# Mutating a nanobody against a Sporocytophaga lipocalin-like protein

The target is a lipocalin-like domain-containing protein from Sporocytophaga.

Target sequence: MKLKLTLLALSGLLVFAGCKKDKDDDATPSNPPQNTNTKELLVGKNWKLTGAKAFLGDSIDVYNNPLYATYVDCYKDDIITYSEQGTYALNDGDKTCSPALQTSGTWELSADQKTLFMDKGTESERTFNITSITSTTLIANTAFDTDFGPVQAKGTFTAQ

Starting nanobody, numbered sequentially rather than by an antibody scheme: DVQLVESGGGLVQAGGSLGLSCAASGTISAIITTGWYRQAPGKQREMVATSMSGITNRYADSAKGRFTISRDNAKNTVYLQMNSLKPEDTAVYYCNYIVPAGIFYVIKYWGQGTQVTVSS

Here is the predicted structure of the unmutated complex.
Amino acid sequence: MKLKLTLLALSGLLVFAGCKKDKDDDATPSNPPQNTNTKELLVGKNWKLTGAKAFLGDSIDVYNNPLYATYVDCYKDDIITYSEQGTYALNDGDKTCSPALQTSGTWELSADQKTLFMDKGTESERTFNITSITSTTLIANTAFDTDFGPVQAKGTFTAQ
Amino acid sequence: DVQLVESGGGLVQAGGSLGLSCAASGTISAIITTGWYRQAPGKQREMVATSMSGITNRYADSAKGRFTISRDNAKNTVYLQMNSLKPEDTAVYYCNYIVPAGIFYVIKYWGQGTQVTVSS
Repeated sequence: MKLKLTLLALSGLLVFAGCKKDKDDDATPSNPPQNTNTKELLVGKNWKLTGAKAFLGDSIDVYNNPLYATYVDCYKDDIITYSEQGTYALNDGDKTCSPALQTSGTWELSADQKTLFMDKGTESERTFNITSITSTTLIANTAFDTDFGPVQAKGTFTAQ
Repeated sequence: DVQLVESGGGLVQAGGSLGLSCAASGTISAIITTGWYRQAPGKQREMVATSMSGITNRYADSAKGRFTISRDNAKNTVYLQMNSLKPEDTAVYYCNYIVPAGIFYVIKYWGQGTQVTVSS
């Protein structure tokens, strides 16, 4: 029997709060539409995973620490691209994962462009809270369900 | 497709021991977590032991002190050593693996199960 474990809409949490509170005095930069900035930065680039951390009480570097290299090793040469039309593609590189990874699907941004939804409405739906994006770097948080409960993770991607 | 196969089940007298193993029939490049679950007739499947490789193991209260989960990362094989078995440990035992399946996406595989019967 095979059961697919979908990351939860915990992501709603992740869009969360952290974002907006009111630390500020007057109105906020409530979100001028950042569609052109975030989407323009994301689309049309070859994004490669260059950092990964998992949070289990402590922050664990699963990208650079050789004790954990097997967790990410087959991802390290993968390239993900995002199209203007709302699709993504993953090139699994020279070191492939086994079993094979899902290599395509859909993406969309929340209205405030702080949340990236991948494969929304499917069993493989994932939600990422974008903490930083520049012309060269994307940093986003997400969670995995595990038998230990949700595990928070942070990924760093670099435009190639 | 990957399939997990448990082995080591059987009939054992109360107070005895069994070692279960769980191996994949296909190739798995990485395992995030592994676990053992059991299901007695008419009951829901319950966790017995889980392990996140290199980090921590967790046990159900009914298993603490008697059962030990371990794994051989090189073989992608997980084990459950069961000591001091009791009739209430009678169940079908299932293993699972959680493995990567996409960019920050994982799936869980389950084995077919192995019967453990503890007679008084």

Every structure here, and every gain, loss or neutral effect, is computed rather than measured.

## Mutant 1: G54K and Y105P

The starting nanobody is our baseline. Its G54, in CDR2, has no consistent contact with the target, while its Y105, in CDR3, lies against target S124 and R126. With G54K and Y105P, the binder's predicted hold on the target loosens.

The mutant cannot be placed reliably on the target. Proline removes the aromatic ring and restricts the backbone, which might disturb CDR3, but the lysine could also be responsible.

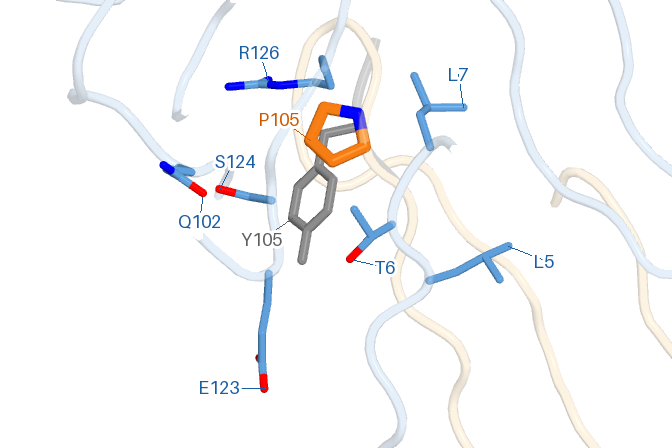
Y105P overlaid on the baseline pose, with the old side chain gray, the new one orange, and target residues including S124 and R126 blue. In every panel, a dashed line is a polar contact in that particular model; some don't hold up in repeat predictions, and the text doesn't count them.

## Mutant 2: S29R

Binder S29, in CDR1, sits against target C97 and S98 and hydrogen-bonds to the S98 backbone through both its backbone and its hydroxyl. What S29R produces is weaker predicted binding.

The arginine's contacts are uncertain. A long, charged side chain probably cannot reproduce the short-range bond that serine makes to this loop.

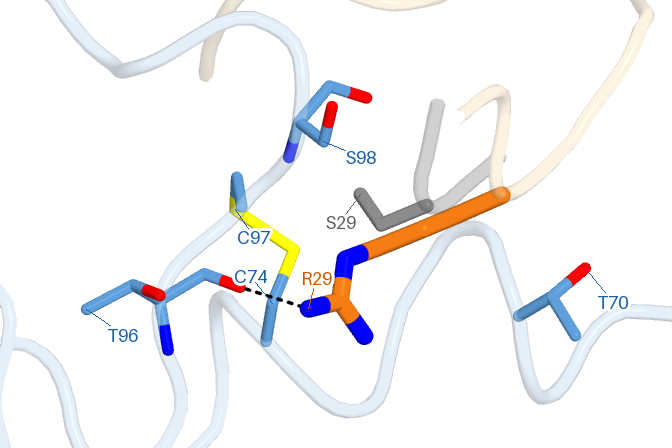
S29R with target C74, T96, C97 and S98.

## Mutant 3: A101M

In CDR3, A101 forms a backbone-to-backbone hydrogen bond with target Q102. After A101M, the computed affinity for the target is lower.

No dependable binding geometry emerges. Methionine could in principle make the same bond, so the trouble may be finding room for a longer side chain where the two backbones meet.

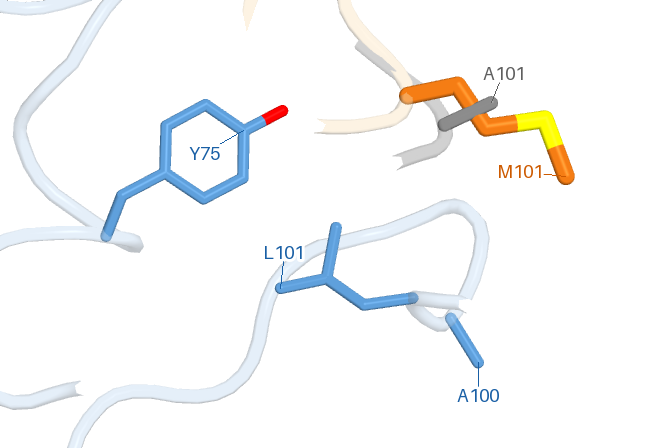
A101M with target Y75, A100 and L101.

## Mutant 4: T27I

T27, in CDR1, touches target S98 and hydrogen-bonds to it through the binder backbone. Compared with the baseline, the binder carrying T27I shows a loss of predicted affinity.

The modelled complex is too uncertain to show why. Isoleucine keeps threonine's branched shape but is larger and lacks the hydroxyl, which may suit this polar spot less well.

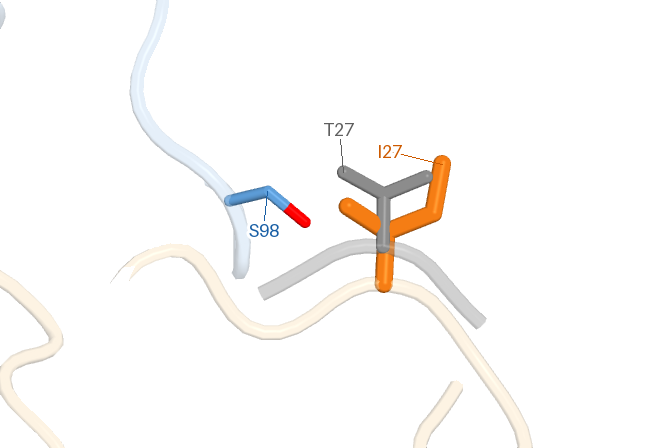
T27I with target S98.

## Mutant 5: T50W

Binder T50, in CDR2, rests against target F148. The T50W mutant's affinity is expected to stay about level with the baseline.

Tryptophan keeps that contact and reaches target T146, and binder M47 now meets target F148 too. The extra contact brings no clear benefit, perhaps because binder M52, T56 and R58 already gather around that ring. The mutation is not kept.

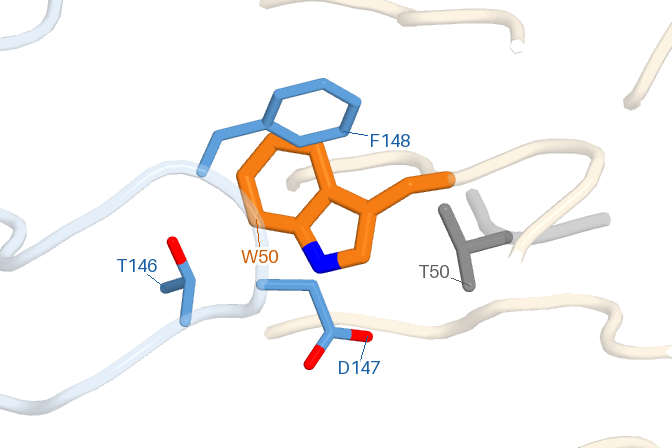
T50W with target T146, D147 and F148.

## Mutant 6: I28T

I28, in CDR1, only grazes target S98. With I28T in place, predicted binding falls.

The mutant has no trustworthy pose, and so slight an original contact does not explain the loss. One possibility is that isoleucine helps shape the loop that presents binder T27 and S29.

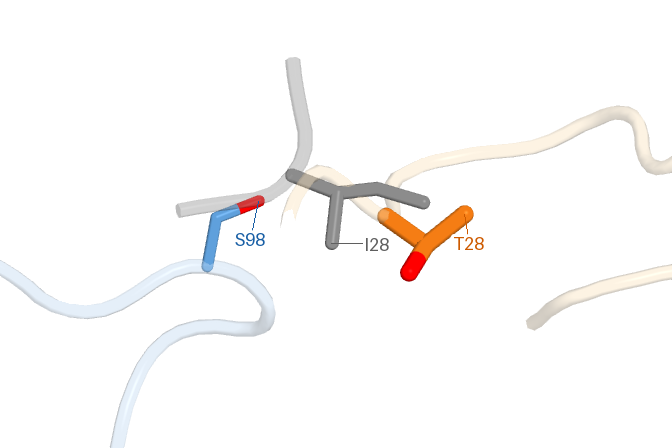
I28T with target S98.

## Mutant 7: A101L

Leucine now replaces binder A101, whose backbone pairs with that of target Q102. With A101L, the binder's modelled hold on the target loosens.

Again the new contacts cannot be read with confidence. Flexible methionine and branched leucine both lose to alanine, which suggests that small size matters more here than added hydrophobic surface.

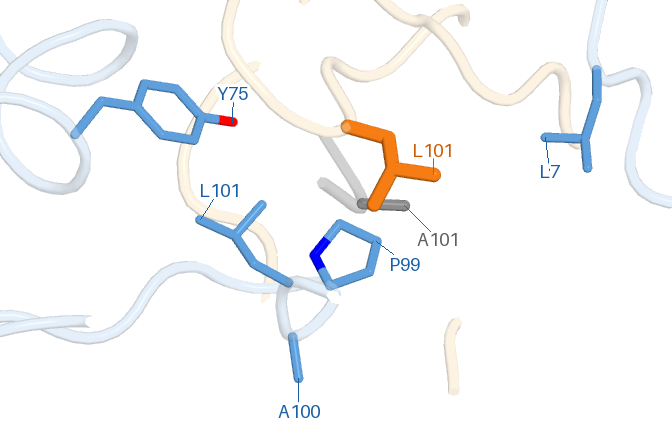
A101L with target Y75, P99, A100 and L101.

## Mutant 8: K108L

K108, in CDR3, forms a salt bridge with target D147 and lies along target L3, with a hydrogen bond between their backbones. K108L is predicted to produce weaker binding.

Where this mutant sits is unclear. Leucine cannot form a salt bridge, so losing the charge pairing with the aspartate is a plausible cause.

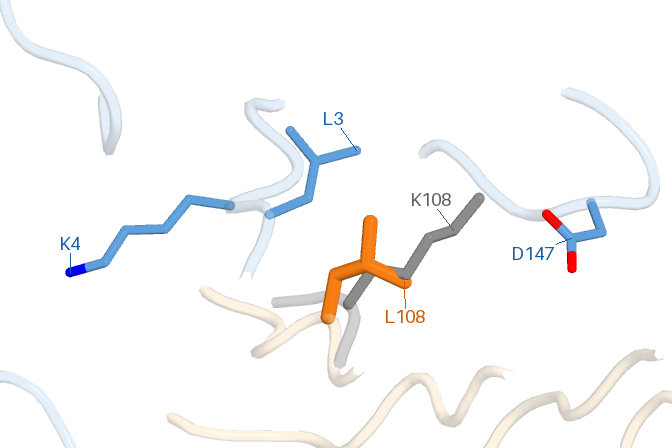
K108L overlaid on the baseline pose, with target L3, K4 and D147.

## Mutant 9: V106T

V106, in CDR3, makes hydrophobic contact with target L5 and F144. After V106T, the predicted affinity is much higher, and this mutant becomes the baseline.

Threonine gives up L5, keeps F144 and hydrogen-bonds to the backbone of target D145. Elsewhere, binder T33 gains hydrogen bonds to the side chain and backbone of target D147, and binder S29 reaches target C74. In exchange, binder S53 loses its side-chain bond to target Y71, and binder P100 and G102 lose their respective packing and hydrogen bond with target Y75.

The likely advantage is that threonine keeps valine's shape while satisfying a polar backbone group on the target strand.

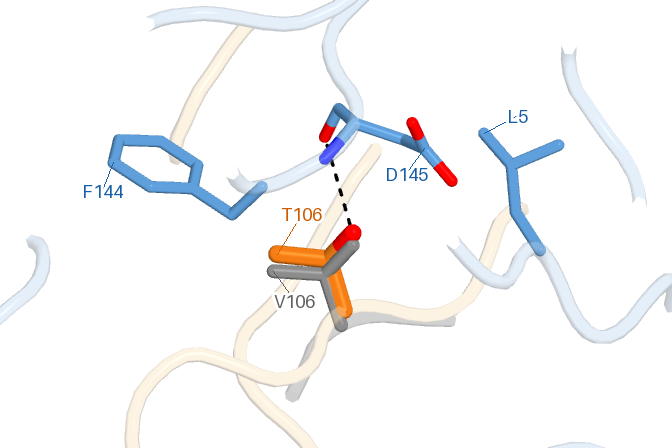
V106T with target L5, F144 and D145.

## Mutant 10: T34S

In the new baseline, the backbone of T34 in CDR1 hydrogen-bonds to target D147. Against that baseline, the binder carrying T34S shows essentially no change in computed affinity.

Serine makes the same backbone bond, so threonine's methyl group appears to contribute little. T34 stays.

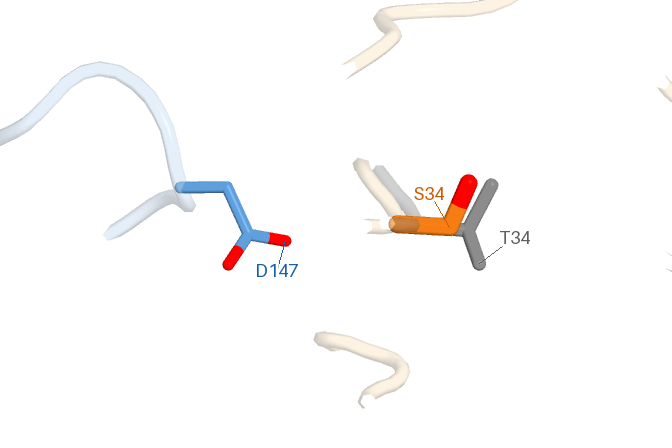
T34S with target D147.

## Mutant 11: S29V and G102H

Binder S29 touches target C74 and C97 and bonds to the backbone of target S98. G102, in CDR3, only brushes target Y75, L101, Q102 and R126. The double mutant's affinity is expected to sink far below the baseline.

No reliable complex is predicted. Valine lacks serine's hydroxyl, and histidine adds bulk where the loop may need glycine's small size or flexibility. Their effects cannot be separated.

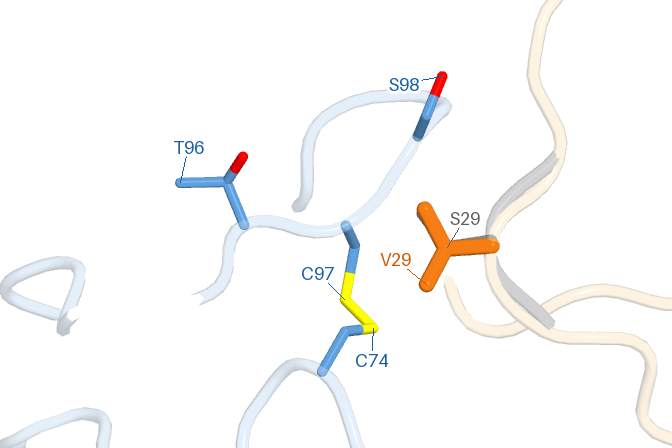
S29V overlaid on the baseline pose, with target C74, T96, C97 and S98.

## Mutant 12: I103P

I103, in CDR3, nestles among target Y75, L90 and F157, and its backbone hydrogen-bonds to target R126. With I103P in place, modelled binding falls.

Proline retains only the Y75 contact. Binder A101 loses its bond to target Q102, and binder S29 slips away from target C74 and C97. Binder P100 and G102 regain their interactions with target Y75, and binder D1 forms a salt bridge with target K2, but these do not compensate. Proline probably reaches less deeply into the hydrophobic patch and bends the loop as well.

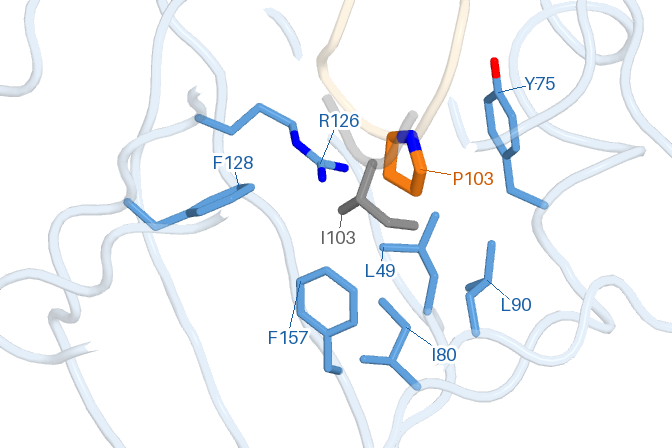
I103P with target Y75, I80, L90, R126 and F157.

## Mutant 13: N96D and Y105L

Both mutations are in CDR3, where N96 hydrogen-bonds to target D147 and Y105 lies against target S124 and R126. With N96D and Y105L, the binder's predicted hold tightens greatly, and both join V106T in the baseline.

Leucine keeps the tyrosine's partners and adds target Q102, while binder F104 picks up contact with target F157. Binder D96 puts a negative charge near target D147, which would normally be unfavorable. A smaller hydrophobic residue at 105, without proline's backbone restriction, may let the loop seat better. Neither mutation is tested alone, though, so the credit belongs to the pair.

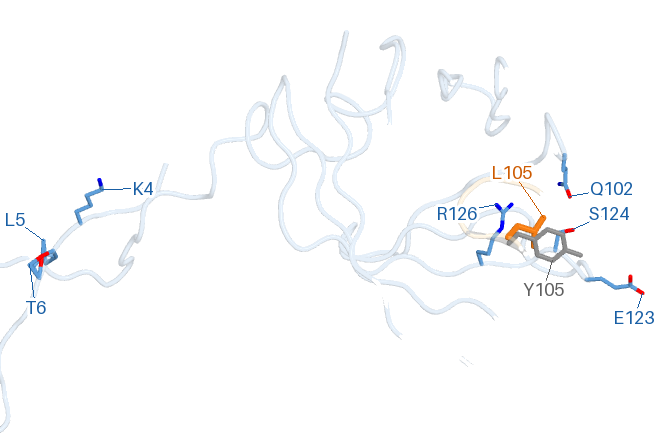
Y105L with target Q102, E123, S124 and R126.

## Mutant 14: S29G and F104R

Binder S29 still holds the target loop at S98. F104, in CDR3, sits among target strand residues L49, F128, T142, F144, A153, G155 and F157. What S29G and F104R produce together is far weaker predicted binding.

The mutant's placement is uncertain. Burying arginine in such a nonpolar pocket would probably be costly, but glycine also removes the hydroxyl at 29, so either or both could be to blame.

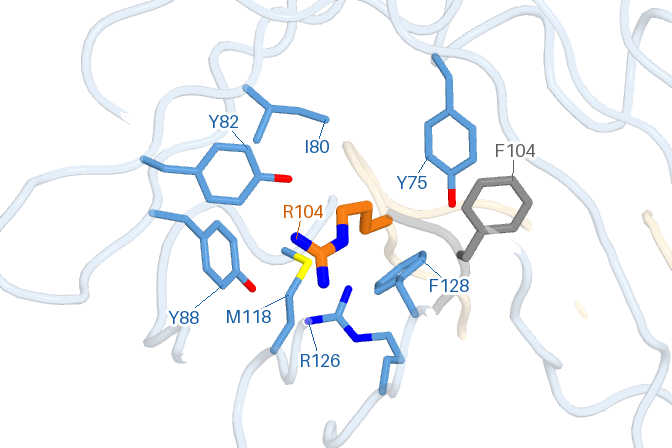
F104R overlaid on the baseline pose, with target Y75, I80, Y82, Y88, M118, R126 and F128.

## Mutant 15: S53F

S53, in CDR2, now rests against target Y68. The S53F mutant's predicted affinity stays roughly level with the baseline.

F53 trades that contact for a hydrogen bond from its backbone to target Y71. The ring finds no steady packing partner, which may be why it adds nothing. S53 stays.

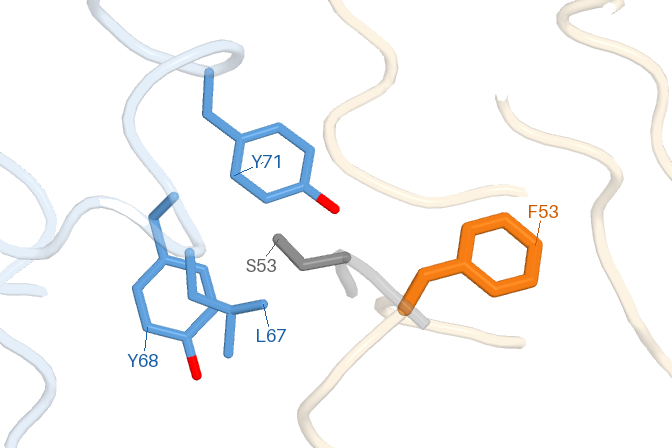
S53F with target L67, Y68 and Y71.

## Mutant 16: G35L

G35, in CDR1, makes only glancing contact with target D147. With G35L in place, computed binding falls.

Leucine presses against D147, while binder Y37 loses its hydrogen bond to that aspartate and binder T50 loses contact with it. A greasy side chain seems to crowd out better partners for the charged group.

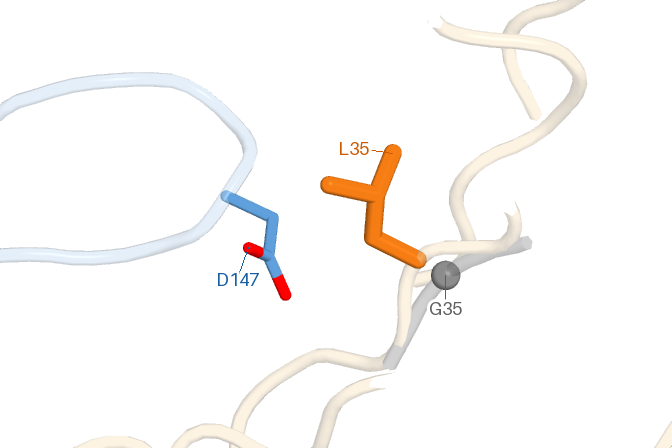
G35L with target D147, the baseline binder overlaid on the mutant's pose.

## Mutant 17: T34N

Asparagine replaces binder T34, which bonds to target D147 through its backbone. After T34N, the predicted affinity is about the same.

The bond survives, as it does with serine, supporting the idea that the main chain does the work here. The baseline is unchanged.

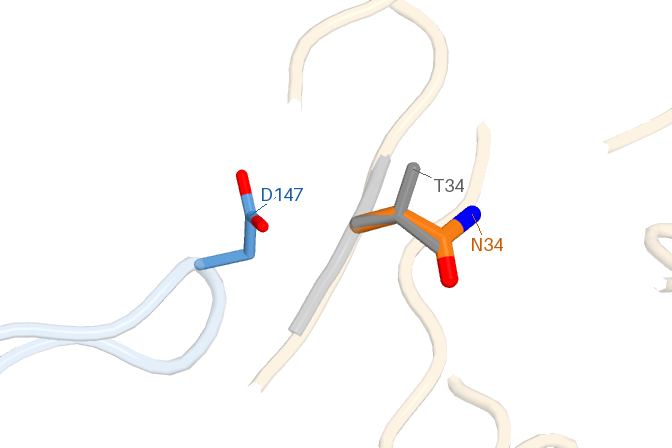
T34N with target D147.

## Mutant 18: S53R

This time binder S53, beside target Y68, becomes arginine. Compared with the baseline, the binder carrying S53R shows no appreciable change in modelled affinity.

Arginine hydrogen-bonds to target T70, the backbone of binder G54 bonds to target Y68, and binder I55 touches target I60. As with phenylalanine, the contacts seem to rearrange without net benefit, and the mutation is not kept.

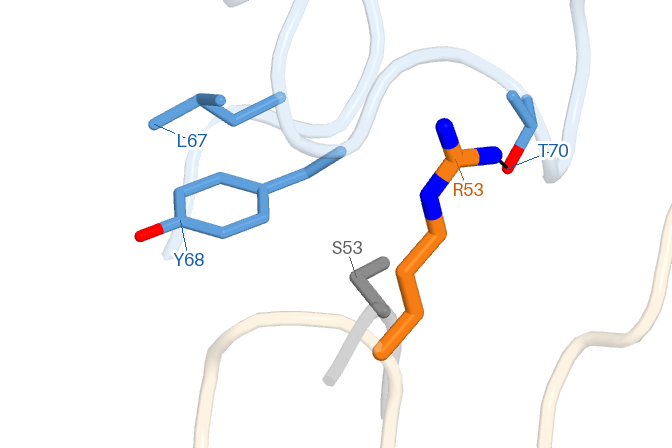
S53R with target L67, Y68 and T70.

## The final design and what this target wants

The best design is mutant 13, carrying N96D, Y105L and V106T. Its interface is confidently modelled, and it is predicted to bind far better than the starting nanobody.

Final sequence: DVQLVESGGGLVQAGGSLGLSCAASGTISAIITTGWYRQAPGKQREMVATSMSGITNRYADSAKGRFTISRDNAKNTVYLQMNSLKPEDTAVYYCDYIVPAGIFLTIKYWGQGTQVTVSS

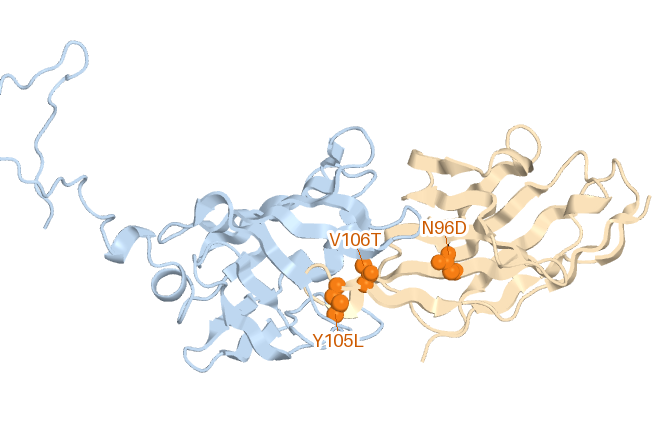
The final complex, with the target pale blue, the binder pale orange, and the N96D, Y105L and V106T side chains as orange spheres.

The predictions favor a hydrophobic CDR3 tip, with binder I103 against target I80, L90 and F157, and binder F104 in the pocket around target F128 and F144. Beside that tip, they favor a small alanine at 101 and a threonine at 106, which both packs and bonds to the target backbone. Leucine at 105 and aspartate at 96 are supported only as a pair.

Two polar sites flank this core. At target S98, the predictions favor keeping binder T27, I28 and the small, hydrogen-bonding S29. At target D147, they favor hydrogen bonds from binder T33, Y37 and the backbone of position 34, with glycine leaving room at 35. Binder K108 is preferred to leucine in the starting design, although its salt bridge is absent from the final interface.

The changes to avoid, by these predictions, are extra bulk at binder 29, 35 or 101, proline at 103, and probably a charge at 104. Binder positions 34, 50 and 53 tolerate the substitutions tried, but new contacts at 50 and 53 bring no expected gain in affinity.